# Refining a minibinder against E. coli FMN reductase

The starting design is a 65-residue minibinder that lays two helices and both terminal loops against the FMN reductase (NADPH) of Escherichia coli. All structures and binding effects here come from computation rather than experiment.

Target: MRVITLAGSPRFPSRSSSLLEYAREKLNGLDVEVYHWNLQNFAPEDLLYARFDSPALKTFTEQLQQADGLIVATPVYKAAYSGALKTLLDLLPERALQGKVVLPLATGGTVAHLLAVDYALKPVLSALKAQEILHGVFADDSQVIDYHHRPQFTPNLQTRLDTALETFWQALHRRDVQVPDLLSLRGNAHA

Starting design: MPIFSPELTPKQRAFYERKAEKYKKEAAKYPPGSPEYQKYYQEYAYYQGRLDYADGKDFWTYYFQ

This is the structural model for those sequences.
């Protein structure tokens, strides 16, 4: 089982990257292979000027192709995800998320943040053909404490993240369920 | 609540040791200062930092450098 964690903040460390650090720790405890990416792993010119031959982009795309799931975290900027994250998503192949389970995570200072995820980020993930886009988790800025030094979460945030990661793990394993051959059922249904 | 426990089980320690070694070797395939080296060294720093934290060292200051 292989998962990409993608930190969509233009800054590191950040509140949104700390959510992925927690997710990586929990998934490592479940024997999930985690490939962690930050936007700082890409040359800024490669993203800004749409250089499809970027070595980092090639490596990311190859790892993403082999992945079963994606956990993507972003700050809420201007009622949406970060512009920096969009510069990466714009360079991905048309069906980059085909067959994958996606868990969106966001951080911000207002409770209206979920609409930004639902109306800005999730449509892009759907256009990339994500198999399943989970509800996601929003962390209010006050729930992520001391993220520059020793990140801590409030109990409420930790519980919501644990629940979301369990749902994500279950969704990954549902992909292995065989669907009956509908052509066989159409012709001669069994009792 | 800190996002990491300082304690690792023997199984978790062995896992983190394998990951640290993997990413150290991966980074060594590239020139120092290259984007590939920096990417894989960052992964190495995470897994080695978690081992160091379990040994009572300061992981967080190291990792955020």
């Amino acid at each position: 089982m292989r998962v990409i964690t993608l930190a969509g903040s233009p800054r590191f460390p950040s509140r949104s990257s700390s959510l992925l650090e927690y997710a990586r720790e929990k998934l490592n405890g479940l024997d999930v292979e985690v490939y962690h990416w930050n936007l700082q792993n890409f040359a800024p010119e490669d993203l800004l000027y749409a250089r499809f031959d970027s070595p980092a982009l090639k490596t990311f795309t190859e790892q993403l192709q082999q992945a079963d799931g994606l956990i993507v975290a972003t700050p809420v900027y201007k009622a949406a995800y970060s512009g920096a994250l969009k510069t990466l998503l714009d360079l991905l192949p048309e069906r980059a998320l085909q067959g994958k389970v996606v868990l969106p995570l966001a951080t911000g200072g207002t409770v209206a943040h979920l609409l930004a995820v639902d109306y800005a980020l999730k449509p892009v993930l759907s256009a990339l053909k994500a198999q399943e886009i989970l509800h996601g988790v929003f962390a209010d800025d006050s729930q992520v404490i001391d993220y520059h030094h020793r990140p801590q979460f409030t109990p409420n945030l930790q519980t919501r993240l644990d629940t979301a990661l369990e749902t994500f793990w279950q969704a990954l394993h549902r992909r292995d369920v065989q669907v009956p051959d509908l052509l066989s059922l159409r012709g001669n249904a069994h009792a | 609540m800190p996002i990491f426990s300082p304690e690792l089980t023997p199984k978790q320690r062995a896992f983190y040791e394998r990951k640290a070694e993997k990413y150290k070797k991966e980074a060594a395939k590239y020139p120092p200062g290259s984007p590939e080296y920096q990417k894989y060294y960052q992964e190495y720093a995470y897994y080695q930092g978690r081992l160091d934290y379990a040994d009572g060292k300061d992981f967080w200051t190291y990792y955020f450098q």

Residues belong to the binder unless labelled as the target's. Met1 and Ile3 form backbone hydrogen bonds with target Phe153 and Pro151. The first helix offers lysines to target Asp31 and Glu33, the second reaches target Arg24, Glu25 and Trp37, and the aromatic tail covers target Phe12 and His149.

## Trial 1

The mutations are glutamine in place of Glu36, tyrosine in place of Lys39 and tyrosine in place of Thr61. Glu36 grazes target Pro55, Lys39 contacts target His36, Trp37 and Asn41, and Thr61 has no stable partner.

Predicted binding is improved, and this design becomes the incumbent. Tyr39 keeps the hydrogen bond to the target His36 backbone and adds one to target Trp37, while Tyr61 meets target Phe12, Glu21 and Pro151. Either ring may help by covering more surface.

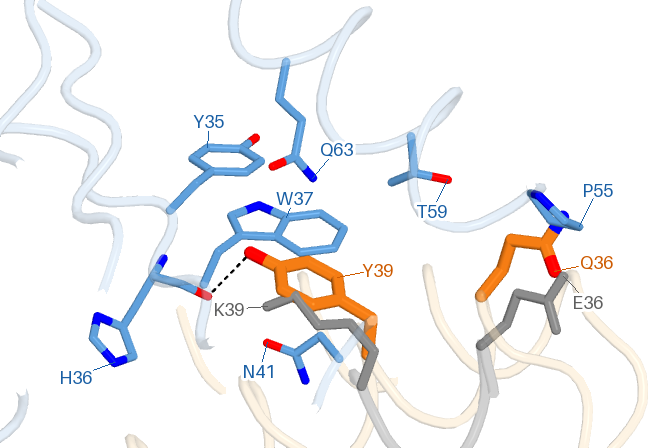
Tyr39 and Gln36 near target Trp37 and Pro55, with old side chains gray, new ones orange and target residues blue. Dashes in these pictures mark polar contacts in a single prediction; the discussion ignores those that don't recur across predictions.

## Trial 2

Histidine goes in place of Tyr16, proline in place of Asp58 and asparagine in place of Phe64. Tyr16 contacts target Glu25 and Asn28, Asp58 pairs with target Arg150, and Phe64 is by now unengaged.

The set is predicted to boost binding and is carried forward. His16 only brushes target Asn28, and the other two make no lasting contact. Tyr62, however, settles against target His149 and Arg150, so a rearranged tail may explain the gain.

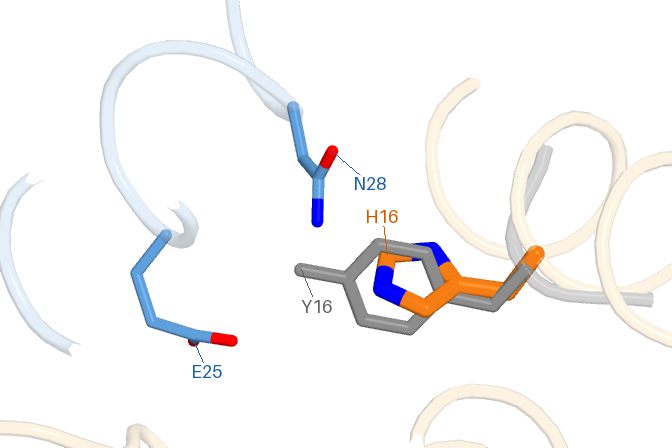
Histidine in place of Tyr16, beside target Glu25 and Asn28.

## Trial 3

Methionine goes in place of Lys22, which forms a salt bridge with target Glu33 and a hydrogen bond with target Tyr35.

Predicted binding is essentially unchanged, so the incumbent stays. Met22 keeps neither contact, suggesting that both are dispensable.

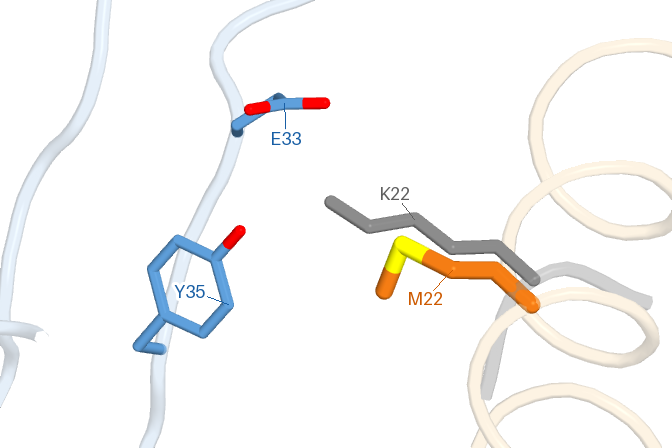
Methionine in place of Lys22, beside target Glu33 and Tyr35.

## Trial 4

This trial puts arginine in place of Lys11, tryptophan in place of Tyr37 and proline in place of Tyr63. Only Tyr63 currently has a stable partner, target Arg150.

Predicted binding holds level, and the incumbent remains. Arg11 pairs with target Asp31, while Trp37 and Pro63 are unengaged. Gains and losses may cancel.

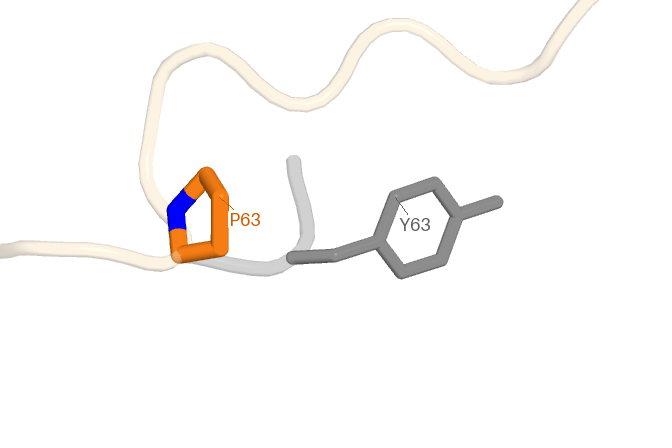
Proline in place of Tyr63, with the old binder overlaid on the new pose and no target residue near enough to draw.

## Trial 5

Tyrosine goes in place of Lys19, glutamate in place of Tyr39 and leucine in place of Tyr61. Lys19 pairs with target Glu33, Tyr39 holds target His36 and Trp37, and Tyr61 rests on target Glu21.

Predicted binding is sharply reduced, and the variant is dropped. It cannot be placed reliably on the target, so no contacts explain the loss.

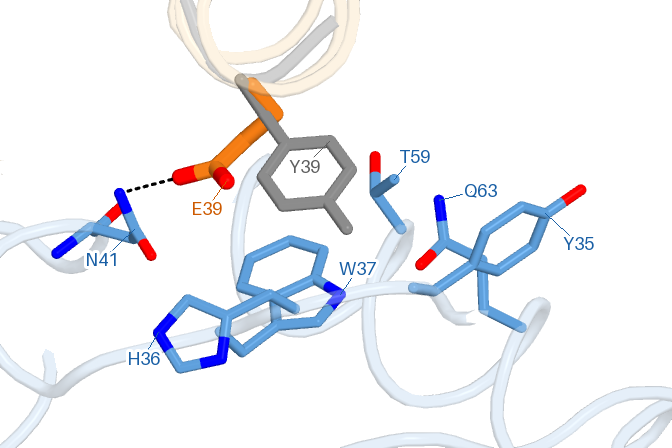
Glutamate in place of Tyr39, with target His36 and Trp37.

## Trial 6

Next come asparagine in place of Pro2, alanine in place of Phe15 and histidine in place of Tyr62. Pro2 skims target Pro151 and Gln152, Phe15 covers target Asn28 and Asp31, and Tyr62 holds target His149 and Arg150.

These are predicted to diminish binding greatly and are discarded. Asn2 stays peripheral, Ala15 loses contact, and His62 shifts to target Phe12, Pro13 and Glu21. Losing either large ring's packing could be responsible.

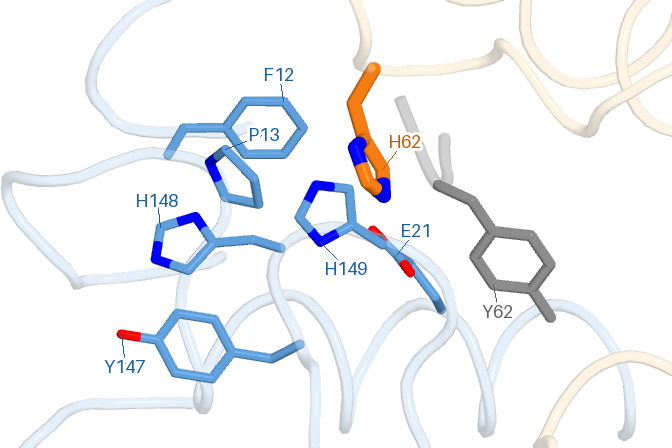
Histidine in place of Tyr62 near target Phe12 and Glu21, with the old binder overlaid on the new pose.

## Trial 7

Isoleucine goes in place of Gln36, which lightly touches target Pro55 and Thr59.

Predicted binding is about the same, leaving the incumbent standing. Ile36 fits against target Pro55, Ala56 and Thr59, but this extra nonpolar contact apparently brings little net benefit.

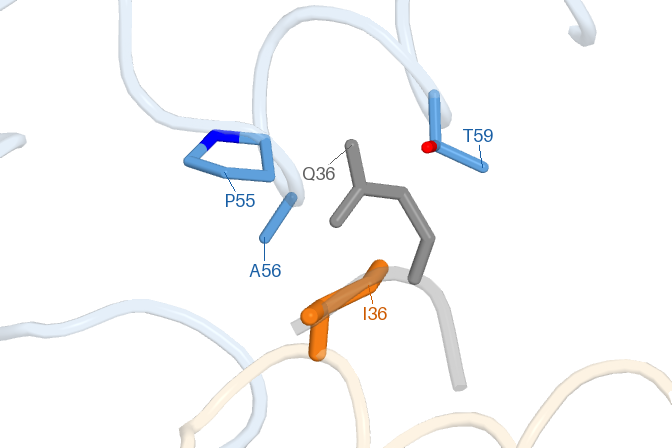
Isoleucine in place of Gln36, beside target Pro55, Ala56 and Thr59.

## Trial 8

This variant has tyrosine in place of Pro35, histidine in place of Tyr47 and lysine in place of Tyr62. Pro35 rests on target Pro55, Tyr47 on target Asn28, and Tyr62 on target His149 and Arg150.

Predicted binding is slightly reduced, so nothing is kept. The binder's Tyr35 reaches target Asn41, Phe42 and Ala43, but His47 and Lys62 disengage, which may outweigh the new packing.

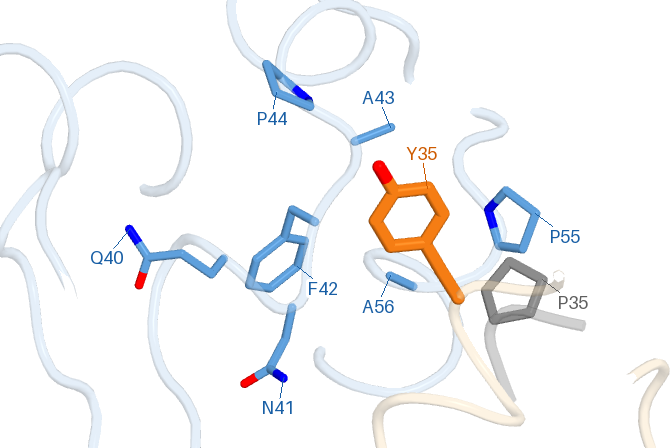
Tyrosine in place of Pro35, near target Asn41, Phe42 and Pro55.

## Trial 9

Methionine goes in place of Lys19, which forms a salt bridge with target Glu33.

The mutation is predicted to boost binding slightly and joins the incumbent. Met19 lies against target Glu33, and Phe15 gains contact with target Val32. With Arg18 and Lys22 already countering the glutamate's charge, a flexible nonpolar chain may be more useful here.

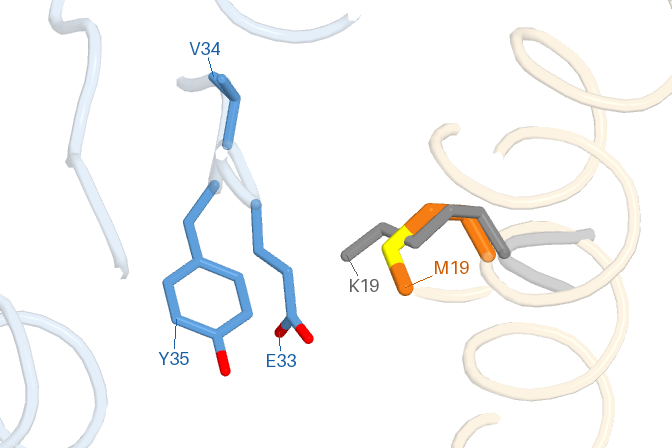
Methionine in place of Lys19, beside target Glu33, Val34 and Tyr35.

## Trial 10

Leucine goes in place of Ile3, which nestles among target Glu21, Tyr22, Pro151 and Phe153.

Predicted binding barely moves, and isoleucine stays. Leu3 preserves the backbone bond to target Pro151 and most of the packing, probably enough to substitute.

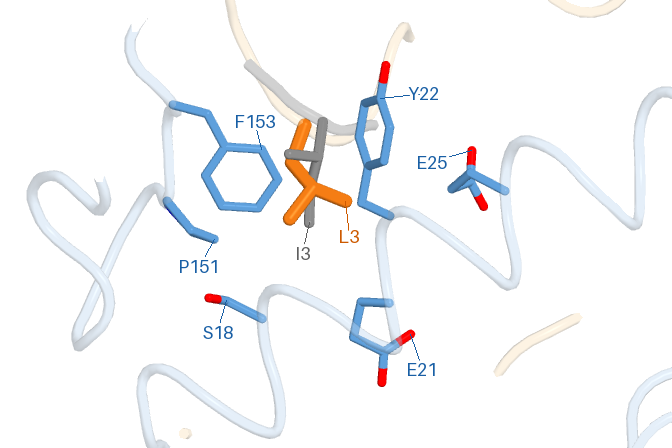
Leucine in place of Ile3, near target Tyr22 and Pro151.

## Trial 11

Asparagine goes in place of Tyr47, which leans on and hydrogen-bonds to target Asn28.

With predicted binding effectively unchanged, the incumbent holds. Asn47 has no stable partner, but His16 now presses against target Asn28, perhaps compensating.

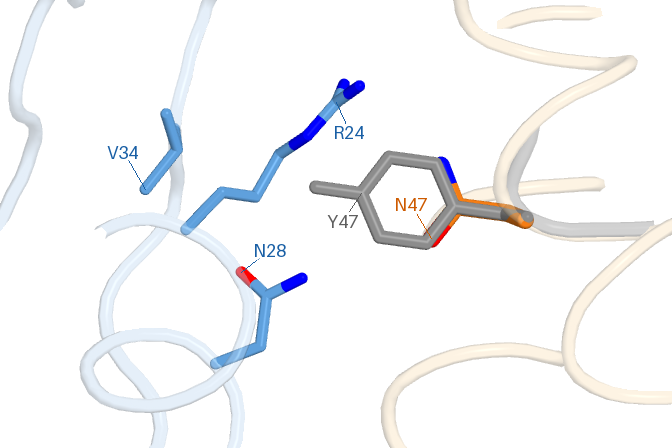
Asparagine in place of Tyr47, near target Arg24 and Asn28.

## Trial 12

The mutations are asparagine in place of Phe4, glutamine in place of His16 and valine in place of Gln36. Phe4 covers target Glu21 and Glu25, His16 grazes target Asn28, and Gln36 skims target Pro55 and Thr59.

Predicted binding is reduced, and the set is dropped. Asn4 hydrogen-bonds to both glutamates, Gln16 stays marginal, and Val36 meets target Pro55. Ile3 loses its backbone bond, so removing the neighbouring ring may loosen the N-terminal loop.

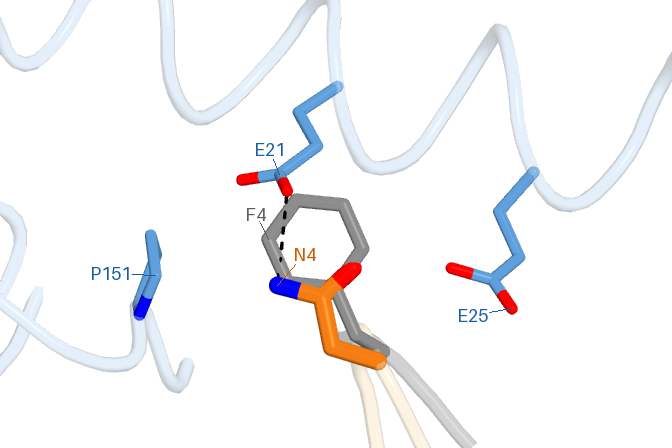
Asparagine in place of Phe4, near target Glu21 and Glu25.

## Trial 13

Valine goes in place of Ile3, lysine in place of Pro32 and alanine in place of Pro35. Ile3 occupies the patch around target Tyr22, Pro32 is unengaged, and Pro35 touches target Pro55.

Predicted binding is similar, and the incumbent continues. Lys32 finds no partner and Ala35 makes only glancing contact. Val3 retains isoleucine's contacts, which likely explains its tolerance.

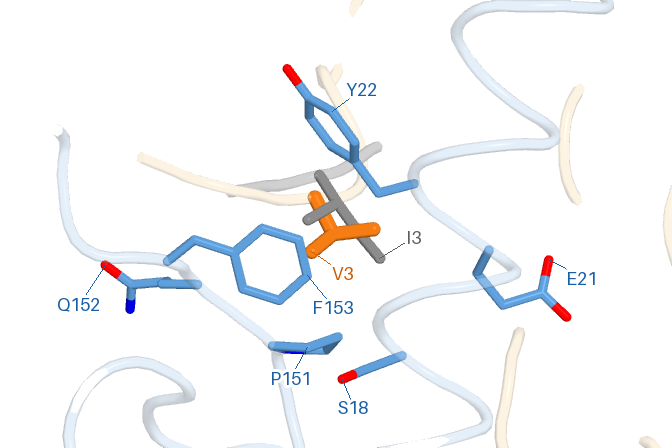
Valine in place of Ile3, near target Tyr22 and Phe153.

## Trial 14

Alanine goes in place of Arg18, which forms salt bridges with target Asp31 and Glu33.

No real change in binding is predicted, and arginine stays. Ala18 loses both bridges, which may be worth little because water competes for such charges.

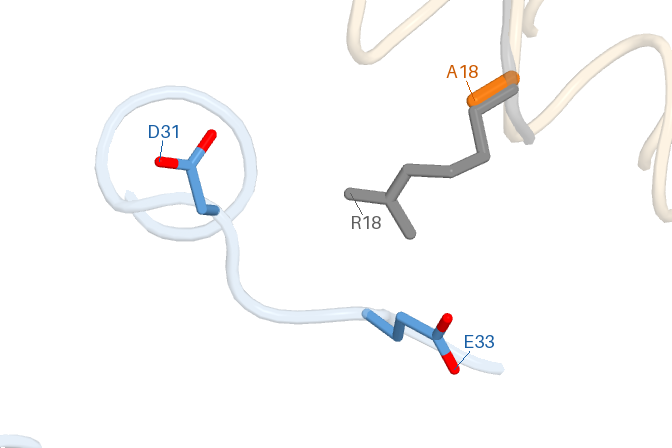
Alanine in place of Arg18, near target Asp31 and Glu33.

## Trial 15

This trial puts arginine in place of Tyr39, threonine in place of Tyr47 and asparagine in place of Tyr61. The rings lie against target Trp37, Asn28 and Glu21, respectively.

The combination is predicted to diminish binding and is set aside. Arg39 keeps the bond to target His36 but not to target Trp37, Thr47 brushes target Arg24, and Asn61 bonds to the target His149 backbone. Since Tyr47 is replaceable in trial 11, positions 39 and 61 are likelier causes.

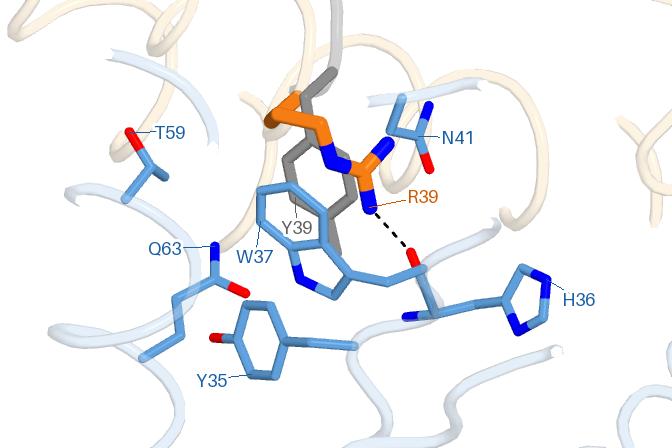
Arginine in place of Tyr39, near target His36 and Trp37.

## Trial 16

Tyrosine goes in place of Met19, leucine in place of Tyr39 and glutamine in place of Glu43. Met19 touches target Glu33, Tyr39 bonds to target His36 and Trp37, and Glu43 pairs with target Arg24.

Predicted binding is greatly reduced, and the incumbent stands. Tyr19 bonds to target Glu33, but Leu39 packs without hydrogen bonds and Gln43 lacks the salt bridge. These polar losses plausibly weaken the second helix's hold.

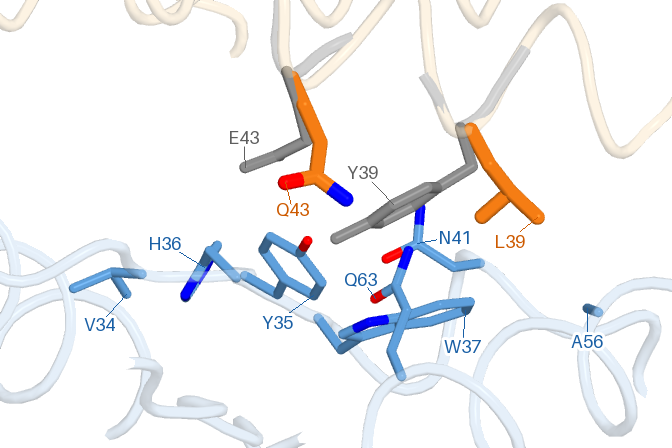
Leucine in place of Tyr39 and glutamine in place of Glu43, near target His36 and Trp37.

## Trial 17

Here glutamine goes in place of Met1, methionine in place of Tyr23 and histidine in place of Arg50. Met1 bonds to target Phe153, Tyr23 contacts target Val34 and Tyr35, and Arg50 pairs with target Glu25.

Predicted binding stays level, and none is adopted. Gln1 keeps the backbone bond, Met23 still touches target Tyr35, and His50 hydrogen-bonds to target Glu25, so each seems an adequate substitute.

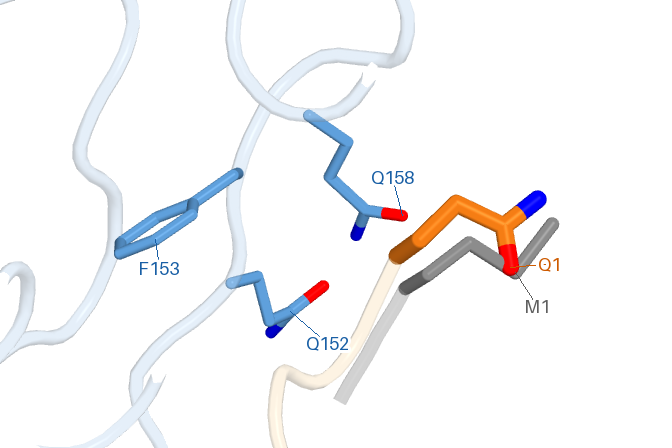
Glutamine in place of Met1, near target Phe153 and Gln158.

## Trial 18

The mutations are tyrosine in place of Phe4, phenylalanine in place of Tyr40 and arginine in place of Gln42. Phe4 covers target Glu21 and Glu25, Tyr40 contacts target Thr59 and Gln63, and Gln42 bonds to target Asn41.

Predicted binding is about unchanged, so the incumbent stays. Tyr4 engages both glutamates, Phe40 keeps target Thr59, and Arg42 grazes target Asn41. Retained ring packing may cushion the loss of hydrogen bonds.

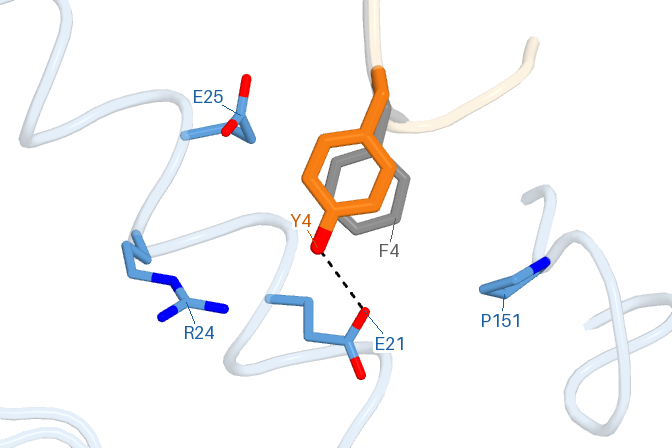
Tyrosine in place of Phe4, near target Glu21 and Glu25.

## What this target wants from a binder

The best design comes from trial 9 and carries His16, Met19, Gln36, Tyr39, Pro58, Tyr61 and Asn64. Its predicted binding is greatly improved over the start, with a confidently modelled interface.

Final design: MPIFSPELTPKQRAFHERMAEKYKKEAAKYPPGSPQYQYYYQEYAYYQGRLDYADGKPFWYYYNQ

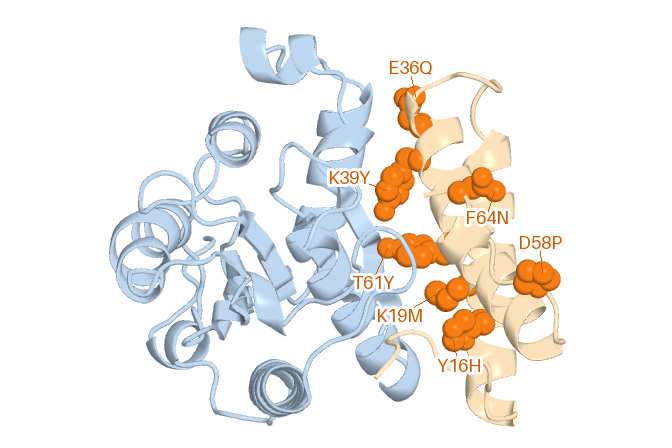
The final complex, with the target pale blue, the binder pale orange and mutated side chains as orange spheres.

The predictions favor tyrosine at position 39, combining packing with hydrogen bonds at target His36 and Trp37, and an acid at 43 facing target Arg24. They also favor large aromatic rings at 4, 15, 61 and 62. These preferences are inferred from grouped mutations, whereas the slight benefit of methionine over lysine at 19 is isolated.

Position 3 accepts isoleucine, leucine or valine, and the side-chain contacts at 18, 22 and 47 appear individually expendable. The predictions argue against stripping away the favored rings or the polar bonds at 39 and 43, even when the replacements find new contacts.